Interviewer: The target is Immunity protein 63 domain-containing protein, from Enterobacterales.

Its sequence is: MATPYLEIHGKEYHFIVNERGTEIARKVTLSDDEILYWFVECGVVGLATKYAAMNSSPEKEFRDVYFRKQYSLMLSIKPEWATRKHKEFTEILSA

The starting antibody Fv, numbered sequentially along each chain, is: VH: QVQLVQSGAEVKKPGASVKVSCKASGYTFTKYGIHWVRQAPGQGLEWMGYIKPKNGETKYNEKFRGKATMTSDTSASTAYMELSSLRSDDTAVYYCARDLSFLYGFPYWGQGTTVTVSS VL: DIVMTQSPSTLSASVGDRVTITCKASQDIELGLAWYQQKPGKAPKLLISDESVLQSGVPSRFSGSGSGTEFTLTISSLQPDDFATYFCQQYFYTPFTFGQGTKLEIK

A model of the two together, with the target as the first chain:
């Protein structure tokens, strides 16, 4: 599994994903909040994926369980990040 | 501003059917689901089901399966609920309500449509 | 189906009082709980979603708390506009279900 890591280049935060020694993604920001969001999001996605795999049913579809769990985890950490997740997922589901 | 406007009150005899409309405005109709909730006189609220206008997907409370049929017309930004084989205990106010996508608290409601079934 | 049980069924209180309404779920619904206010002849009004998230335009004297199976709605200082019927609603499992309601009356 690819694990993201941080490099700091002057005032820039670089969020980097390597896979088998090859860089496959890089995101850059000046914002403390944004870099924290990206790293926390990785953990939240992992937990929500495991949760949804174990808790899906005809009454609770995988995608709804997955999105709601990410939202609730973010809400417990920082309400503004939960609001951001809600907006992101609403756009995905309406596309 | 988000608004849901429902069709007017209906008086029906037992065995008839009725189709209630819910016209949405002030948002992208396909972005959120429309839920139907009933309230019998002096009673609490009962969730009947939803329709997702984007793809027509429906989910029904089993209690109302075969009684209610939910549809939508995306070009008219309107959701519909048809009640069949009406009985006197179908007398209620029927509300449409809009969700928050994958979150199902209902921030916007129609004004309600009173359906009265009497012989 | 998840049974939502509200208590009390009727609550008498005076303007300025702090009141608490409780909602119990028959099984764990995590944070999948909303609170509504309804006045006679009107549609319900969403006050709180996701157990504790206050809706836009709802006064800060309203708050929600709890998790799992037990939830509370608190009004910290009652105002004349707050006399109404209150419902909880779970949306964690379909069919979504409402509590039977709590009527808040003037003492």

Designer: All structures and binding effects here are inferred by computation rather than measured.

Interviewer: With H: and L: marking the antibody's heavy and light chains, and target residues left unprefixed, does H:G105Y make the binder stick better?

Designer: Yes, it improves predicted binding and becomes the current lead. Neither glycine nor tyrosine at this CDR-H3 position holds a steady target contact. Elsewhere, H:Tyr104 now packs against Asp64, and L:Asp50 shifts its packing from Tyr71 to Leu75. Replacing a flexible glycine may steady the loop, but the contacts do not settle the cause.

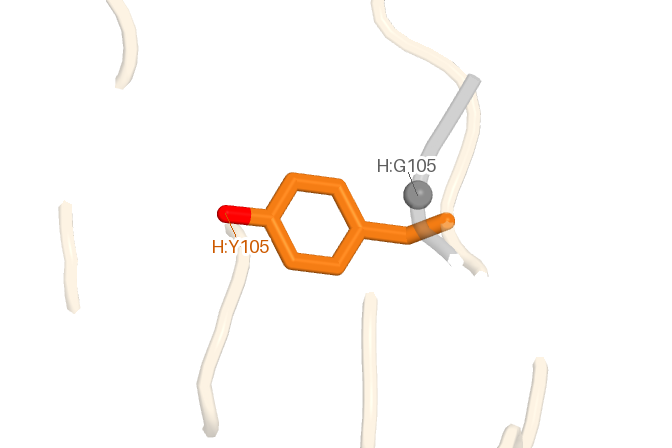
H:G105Y has no target residue near enough to draw; close-ups show the old side chain in gray, the new in orange and target residues in blue. These views use one predicted model apiece and draw its polar contacts as dashes; some don't hold up in repeat predictions, and the text doesn't count them.

Interviewer: Is L:T94Y a gain, a loss or neutral for binding?

Designer: Neutral, as modelled, so the lead stands. This CDR-L3 residue keeps its backbone-to-backbone hydrogen bond with Glu59. Tyrosine trades threonine's other bond to that backbone for packing on Glu59 and a hydrogen bond to Asp64. Salt bridges also appear from the heavy chain to Glu61, Arg63 and Glu91, without net benefit.

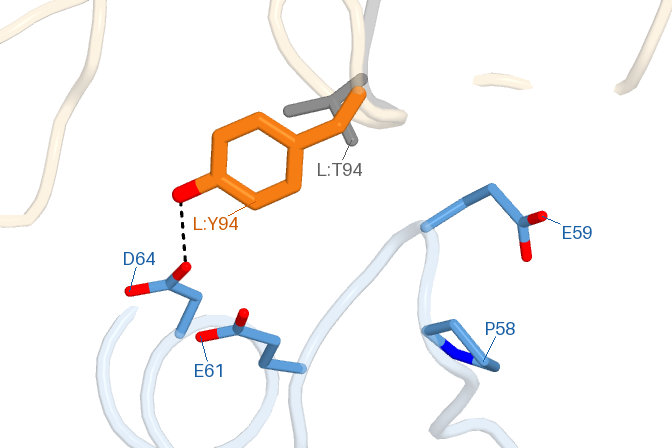
L:T94Y with target Pro58, Glu59, Glu61 and Asp64.

Interviewer: Does L:T94L give the target a stronger partner than the current lead?

Designer: No, an equivalent one is predicted, and threonine stays. Leucine also swaps the side-chain hydrogen bond for packing against Glu59 while preserving the bond between backbones. That main-chain link may be what matters here, which would explain the tolerance for different side chains.

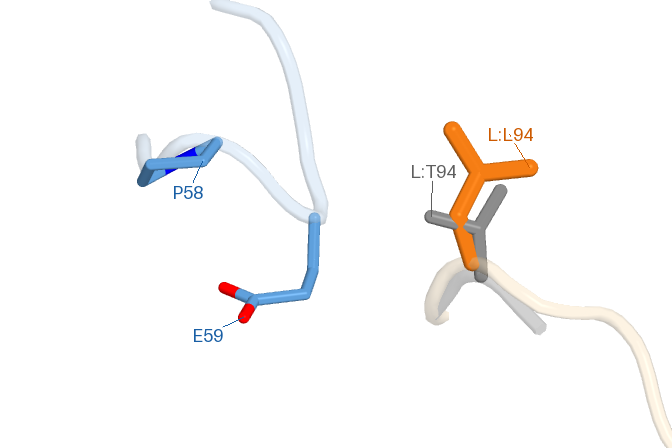
L:T94L beside target Pro58 and Glu59.

Interviewer: Does L:E30Y make the antibody hold on better?

Designer: No, predicted binding is worse. In CDR-L1, L:Glu30 hydrogen-bonds to Tyr51, rests against it and forms a salt bridge with Lys69. Tyrosine keeps only the packing, and among other shifts, the backbone of L:Tyr91 loses its bond to Arg68. A neutral ring probably cannot replace a carboxylate next to the positive Lys69.

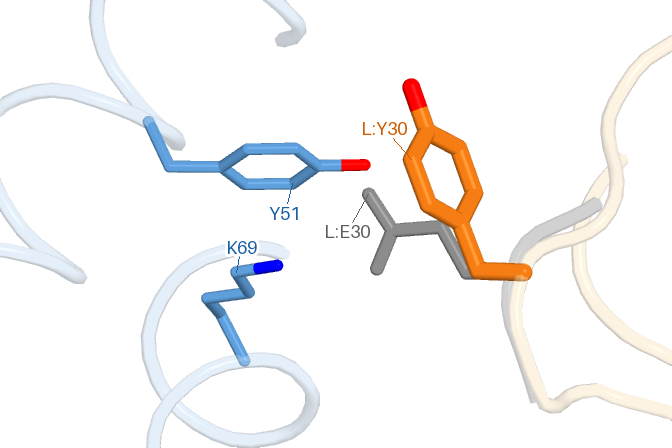
L:E30Y with target Tyr51 and Lys69.

Interviewer: How would you label H:L100F: gain, loss or neutral?

Designer: Neutral in the prediction, so it is not kept. Both residues lie against His86 and hydrogen-bond to it through the CDR-H3 backbone. H:Ser101 gains a bond to Thr90, while L:Asp50 loses its packing with Leu75. The larger ring seems to add little to what leucine offers.

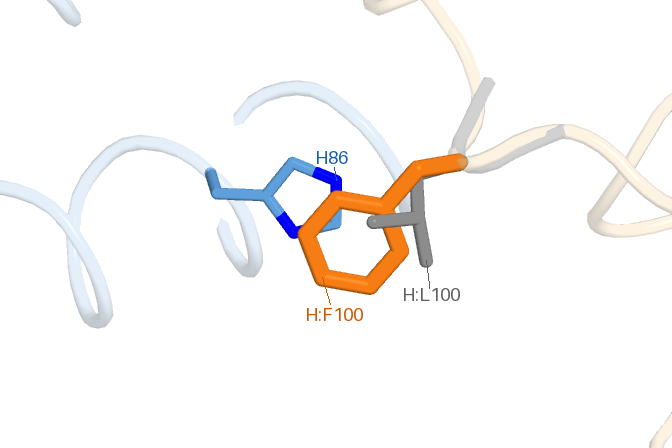
H:L100F next to target His86.

Interviewer: Would H:K54H/H:L103M make a stronger partner than the current lead?

Designer: No, it is expected to be weaker. In CDR-H2, histidine still touches Ser94 but exchanges lysine's hydrogen bonds to the Ser94 and Ala95 backbones for a bond to the Leu93 backbone. In CDR-H3, methionine keeps Tyr71 but packs against Arg68 instead of His86. Either the shorter reach of histidine or the loss of leucine's branched shape could be responsible.

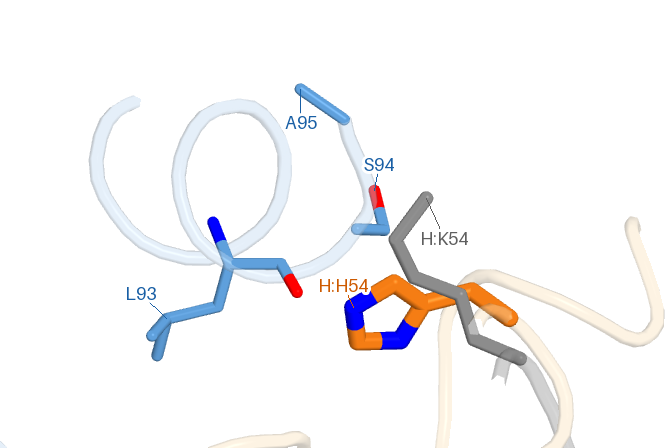
H:K54H with target Leu93, Ser94 and Ala95.

Interviewer: Does H:F102Y/L:T94K improve the binder's grip?

Designer: No, computed binding stays roughly where it is, and the lead is unchanged. In CDR-H3, tyrosine retains phenylalanine's packing with Phe67, Arg68, Tyr71, His86, Phe89 and Leu93, and adds a hydrogen bond to His86. L:Lys94 keeps the backbone link to Glu59, gives up threonine's side-chain bond and forms a salt bridge with Asp64. However, H:Leu100 loses its His86 contacts, so gains and losses may cancel.

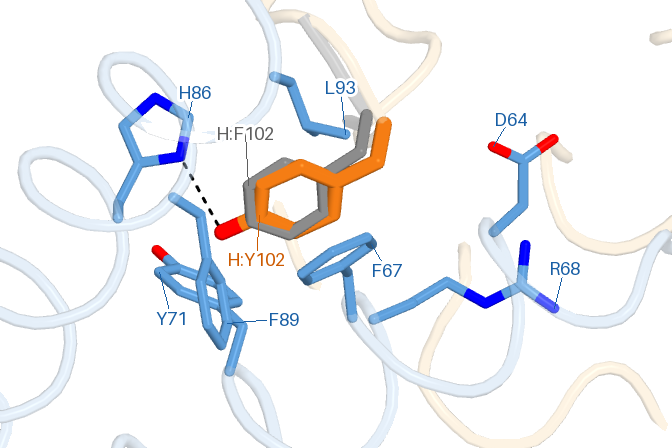
H:F102Y among target Phe67, Arg68, Tyr71, His86, Phe89 and Leu93.

Interviewer: Gain, loss or neutral for H:S101Y/L:F92M?

Designer: A large predicted loss. In CDR-H3, serine sits against Thr90, whereas tyrosine meets Leu93 instead. In CDR-L3, methionine keeps the backbone bond to Arg68 but moves its packing from Lys60 to Arg68. The tyrosine may be too bulky for serine's place, though this candidate cannot separate the two mutations.

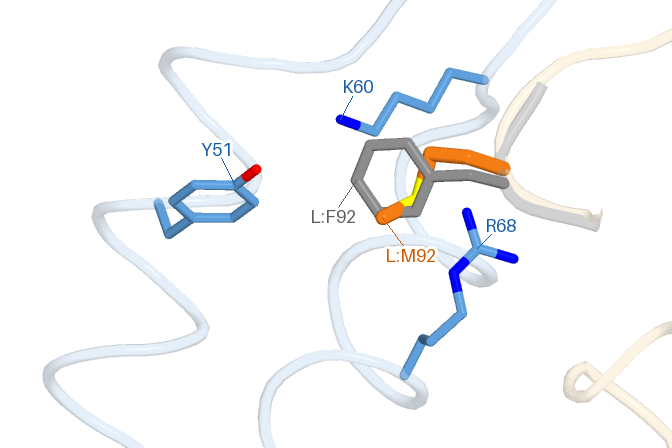
L:F92M with target Tyr51, Lys60 and Arg68.

Interviewer: Does the target get a stronger partner with H:L100A/L:Y91D?

Designer: Yes, a stronger one by prediction, and both mutations join H:G105Y in the current lead. Alanine gives up packing against His86 but retains the backbone bond. In CDR-L3, aspartate keeps the backbone bond to Arg68 and adds a salt bridge with it. H:Lys31 also pairs with Glu91. Matching the charge of Arg68 is a plausible explanation, but neither mutation appears alone.

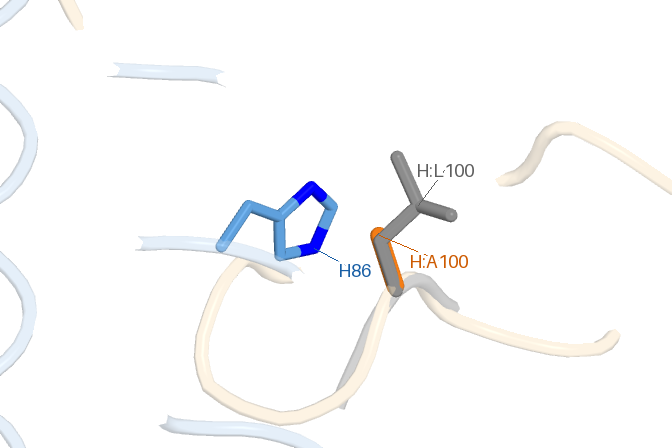
H:L100A beside target His86.

Interviewer: Does the binder stick better with H:F102Y/H:Y105Q?

Designer: No, modelled binding gets worse. H:Tyr102 again keeps the ring's packing and bonds to His86, while H:Ala100 loses its own bond there. H:Tyr105 only grazes His86, and glutamine only grazes Arg68. Since H:F102Y also occurs in a neutral candidate, I suspect the loss of loop support from H:Tyr105, but the other differences between those candidates leave that uncertain.

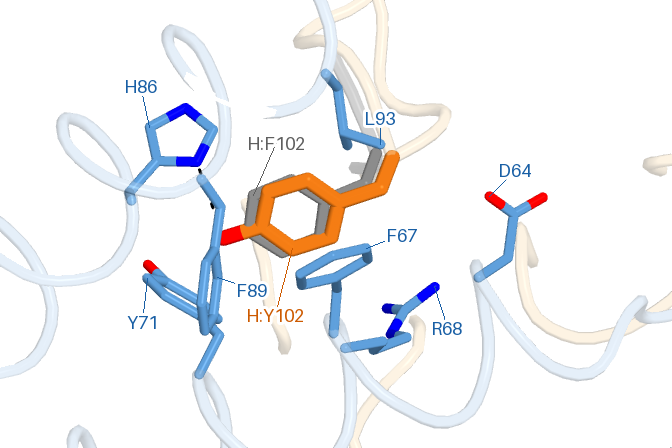
H:F102Y with target Asp64, Phe67, Arg68, Tyr71, His86, Phe89 and Leu93.

Interviewer: Would you call H:F102L a gain, a loss or neutral?

Designer: A predicted loss. Leucine still reaches Phe67, Phe89 and Leu93, but loses Arg68, Tyr71 and His86. A new backbone bond from H:Ser101 to His86 does not make up the difference. Hydrophobicity alone seems insufficient, probably because a broad, flat ring spans this aromatic-rich patch better.

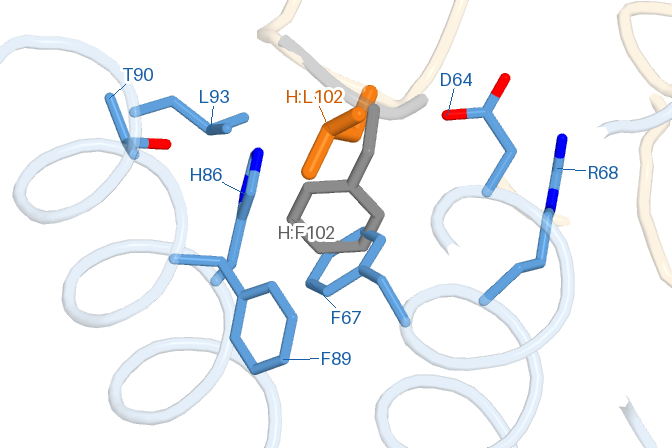
H:F102L among target Phe67, Arg68, His86, Phe89 and Leu93.

Interviewer: Is L:L31I/L:Y93T a stronger partner than the current lead?

Designer: Yes, it is predicted to be stronger and takes over as the lead. In CDR-L1, leucine just brushes Leu75, whereas isoleucine settles against Ser72. In CDR-L3, threonine gives up most of tyrosine's contact with Lys60. H:Glu57 no longer sits near the like-charged Glu61, although H:Tyr104 loses its bond to Asp64 and L:Phe92 its packing with Arg68. Better fit at Ser72 and less repulsion could both help, but neither mutation can take sole credit.

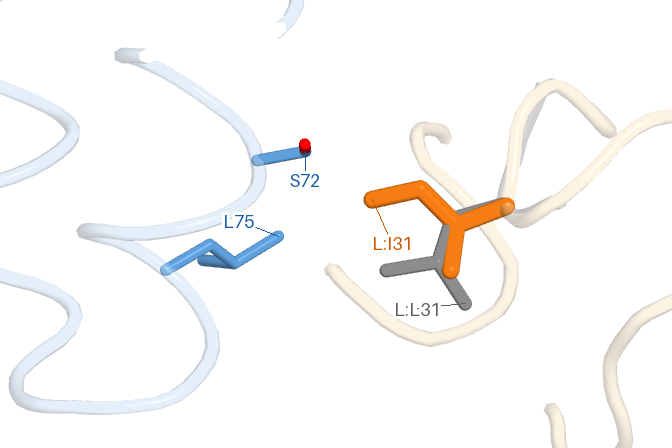
L:L31I with target Ser72 and Leu75.

Interviewer: Does H:S101R tighten binding?

Designer: No, it weakens predicted binding. Serine both touches Thr90 and hydrogen-bonds to it. Arginine keeps the packing but loses that bond, extending to lie against Leu93 and bond to its backbone, while H:Lys54 stops packing against Ser94. As the tyrosine candidate also suggests, this position seems to suit a small side chain.

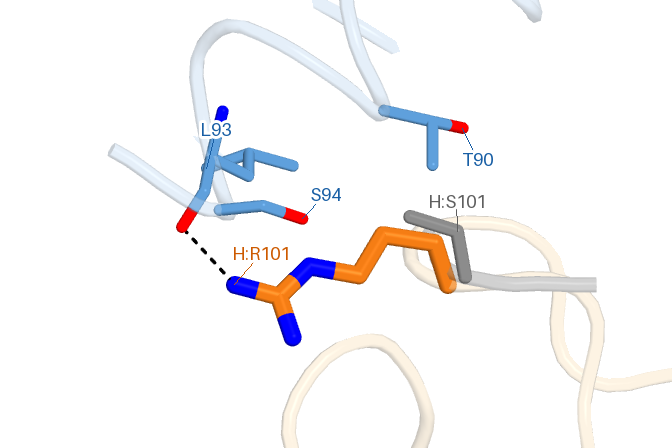
H:S101R with target Thr90, Leu93 and Ser94.

Interviewer: Which label fits H:K59D: gain, loss or neutral?

Designer: Neutral, as computed, so lysine stays. This CDR-H2 residue forms a salt bridge with the target's Glu59, whereas aspartate makes no lasting contact. The bridge apparently contributes little, as often happens when water competes for the charges.

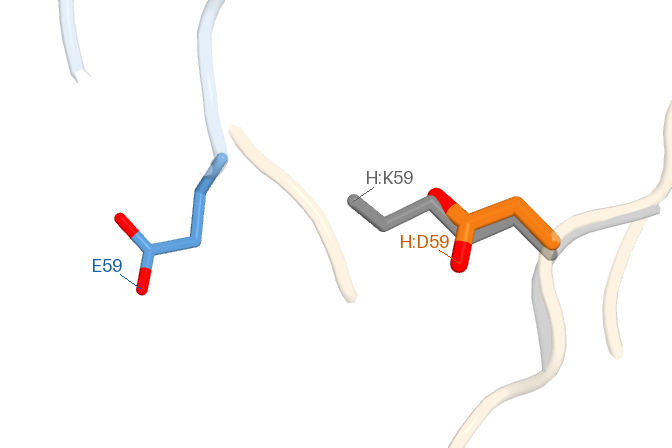
H:K59D near target Glu59.

Interviewer: Does H:F102L, now in the current lead, give a stronger partner?

Designer: No, again a weaker one in the model. Leucine contacts Asp64, Phe67 and Leu93, giving up Arg68, Tyr71, His86 and Phe89. H:Ser101 also loses its bond to Thr90, and H:Glu57 is back near Glu61. The same outcome in two backgrounds supports a preference for an aromatic ring.

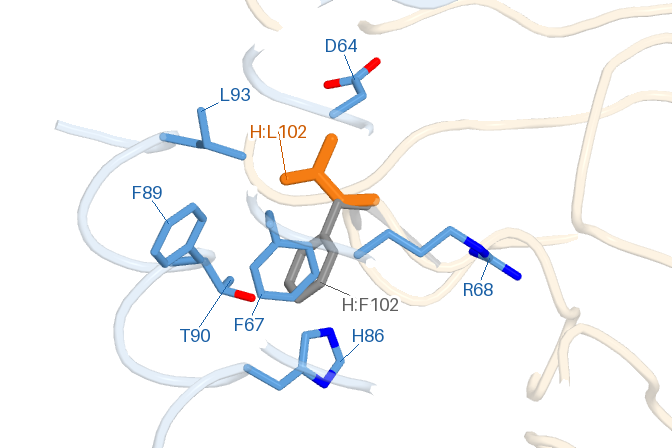
H:F102L with target Asp64, Phe67, Arg68, His86, Phe89 and Leu93.

Interviewer: Does H:S101L/L:D50V help the binder stick?

Designer: No, predicted binding is far worse. Leucine stays against Thr90 and gains a backbone bond to His86, but cannot make serine's hydrogen bond. In CDR-L2, aspartate bonds to and packs against Tyr71, which valine hardly reaches. H:Lys31 also loses Glu91, and H:Lys54 loses contacts with Ser94 and Ala95. Replacing polar groups with hydrocarbon may be costly at both sites, though their shares are unknown.

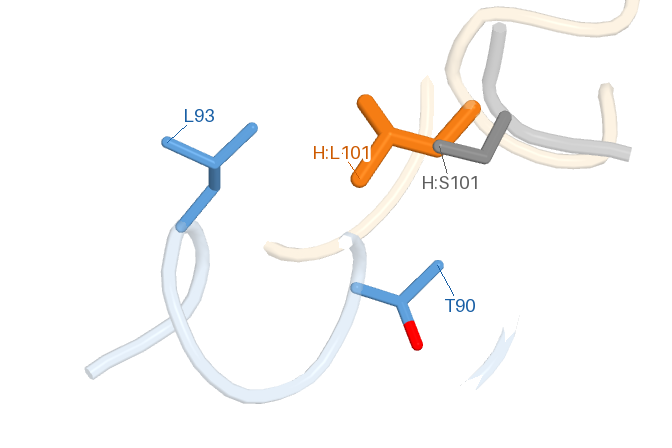
H:S101L beside target Thr90 and Leu93.

Interviewer: Does H:L103N count as a gain, a loss or neutral?

Designer: A loss, by prediction. Leucine lies across Arg68, Tyr71 and His86, while asparagine offers only a hydrogen bond to His86. Nonpolar coverage of this surface appears to be worth more than that polar link.

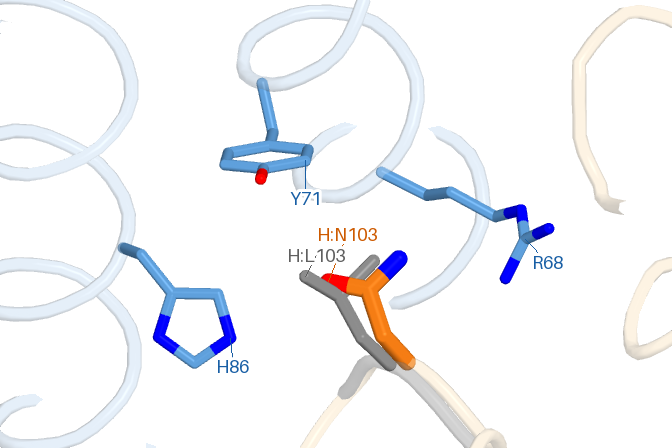
H:L103N with target Arg68, Tyr71 and His86.

Interviewer: Would H:Y104F/L:T93D offer the target a stronger partner?

Designer: No, an equivalent one is expected, so neither mutation is kept. In CDR-H3, tyrosine only skims Asp64 and Arg68, and phenylalanine has no consistent contact. L:Asp93 turns a glancing contact with Lys60 into packing and a salt bridge, but H:Leu103 loses Arg68. These changes may offset each other or simply be small.

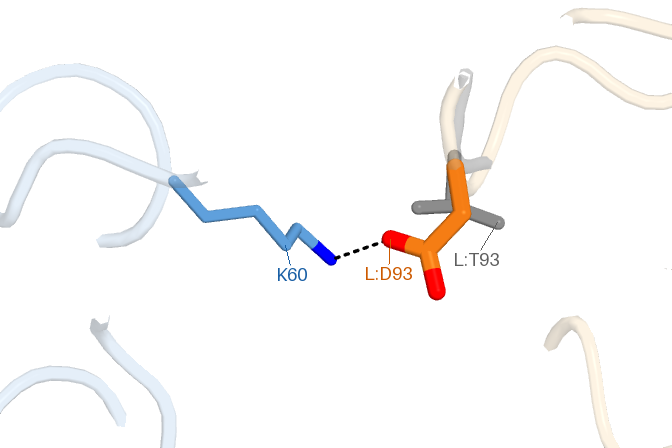
L:T93D next to target Lys60.

Interviewer: Which candidate ranks best overall?

Designer: The one carrying H:L100A/H:G105Y/L:L31I/L:Y91D/L:Y93T. It is predicted to bind far better than the starting antibody, and its interface is modelled with confidence.

Its sequence is: VH: QVQLVQSGAEVKKPGASVKVSCKASGYTFTKYGIHWVRQAPGQGLEWMGYIKPKNGETKYNEKFRGKATMTSDTSASTAYMELSSLRSDDTAVYYCARDASFLYYFPYWGQGTTVTVSS VL: DIVMTQSPSTLSASVGDRVTITCKASQDIEIGLAWYQQKPGKAPKLLISDESVLQSGVPSRFSGSGSGTEFTLTISSLQPDDFATYFCQQDFTTPFTFGQGTKLEIK

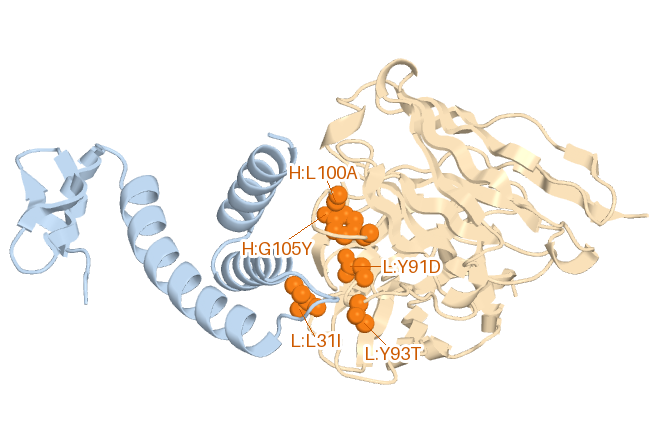
The whole final complex, with the target in pale blue, the binder in pale orange and side chains that differ from the start as orange spheres.

Interviewer: What does this target want from a binder?

Designer: The predictions favor a hydrophobic CDR-H3 core against the target's helices. The aromatic H:Phe102 spans Phe67, Arg68, Tyr71, His86, Phe89 and Leu93, with the nonpolar H:Leu103 alongside and the small H:Ser101 bonding to Thr90. Heavy-chain position 100 bonds to His86 through its backbone and accepts several sizes. H:Tyr105 is favored over glycine despite little direct contact.

Around that core, they favor acidic light-chain residues: L:Glu30 for Tyr51 and Lys69 and, on evidence from paired mutations only, L:Asp50 for Tyr71 and L:Asp91 for Arg68. L:Ile31 against Ser72 is favored together with L:Thr93. On the heavy chain, H:Lys31 pairs with Glu91 and H:Lys54 bonds to the backbone of Leu93 and Ala95.

They disfavor leucine in place of H:Phe102, bulk in place of H:Ser101, asparagine in place of H:Leu103 and removing the acid beside Lys69. Extra contacts from light-chain position 94 bring no predicted advantage, and losing the H:Lys59 salt bridge costs little, so preserving the core and its polar neighbors comes first.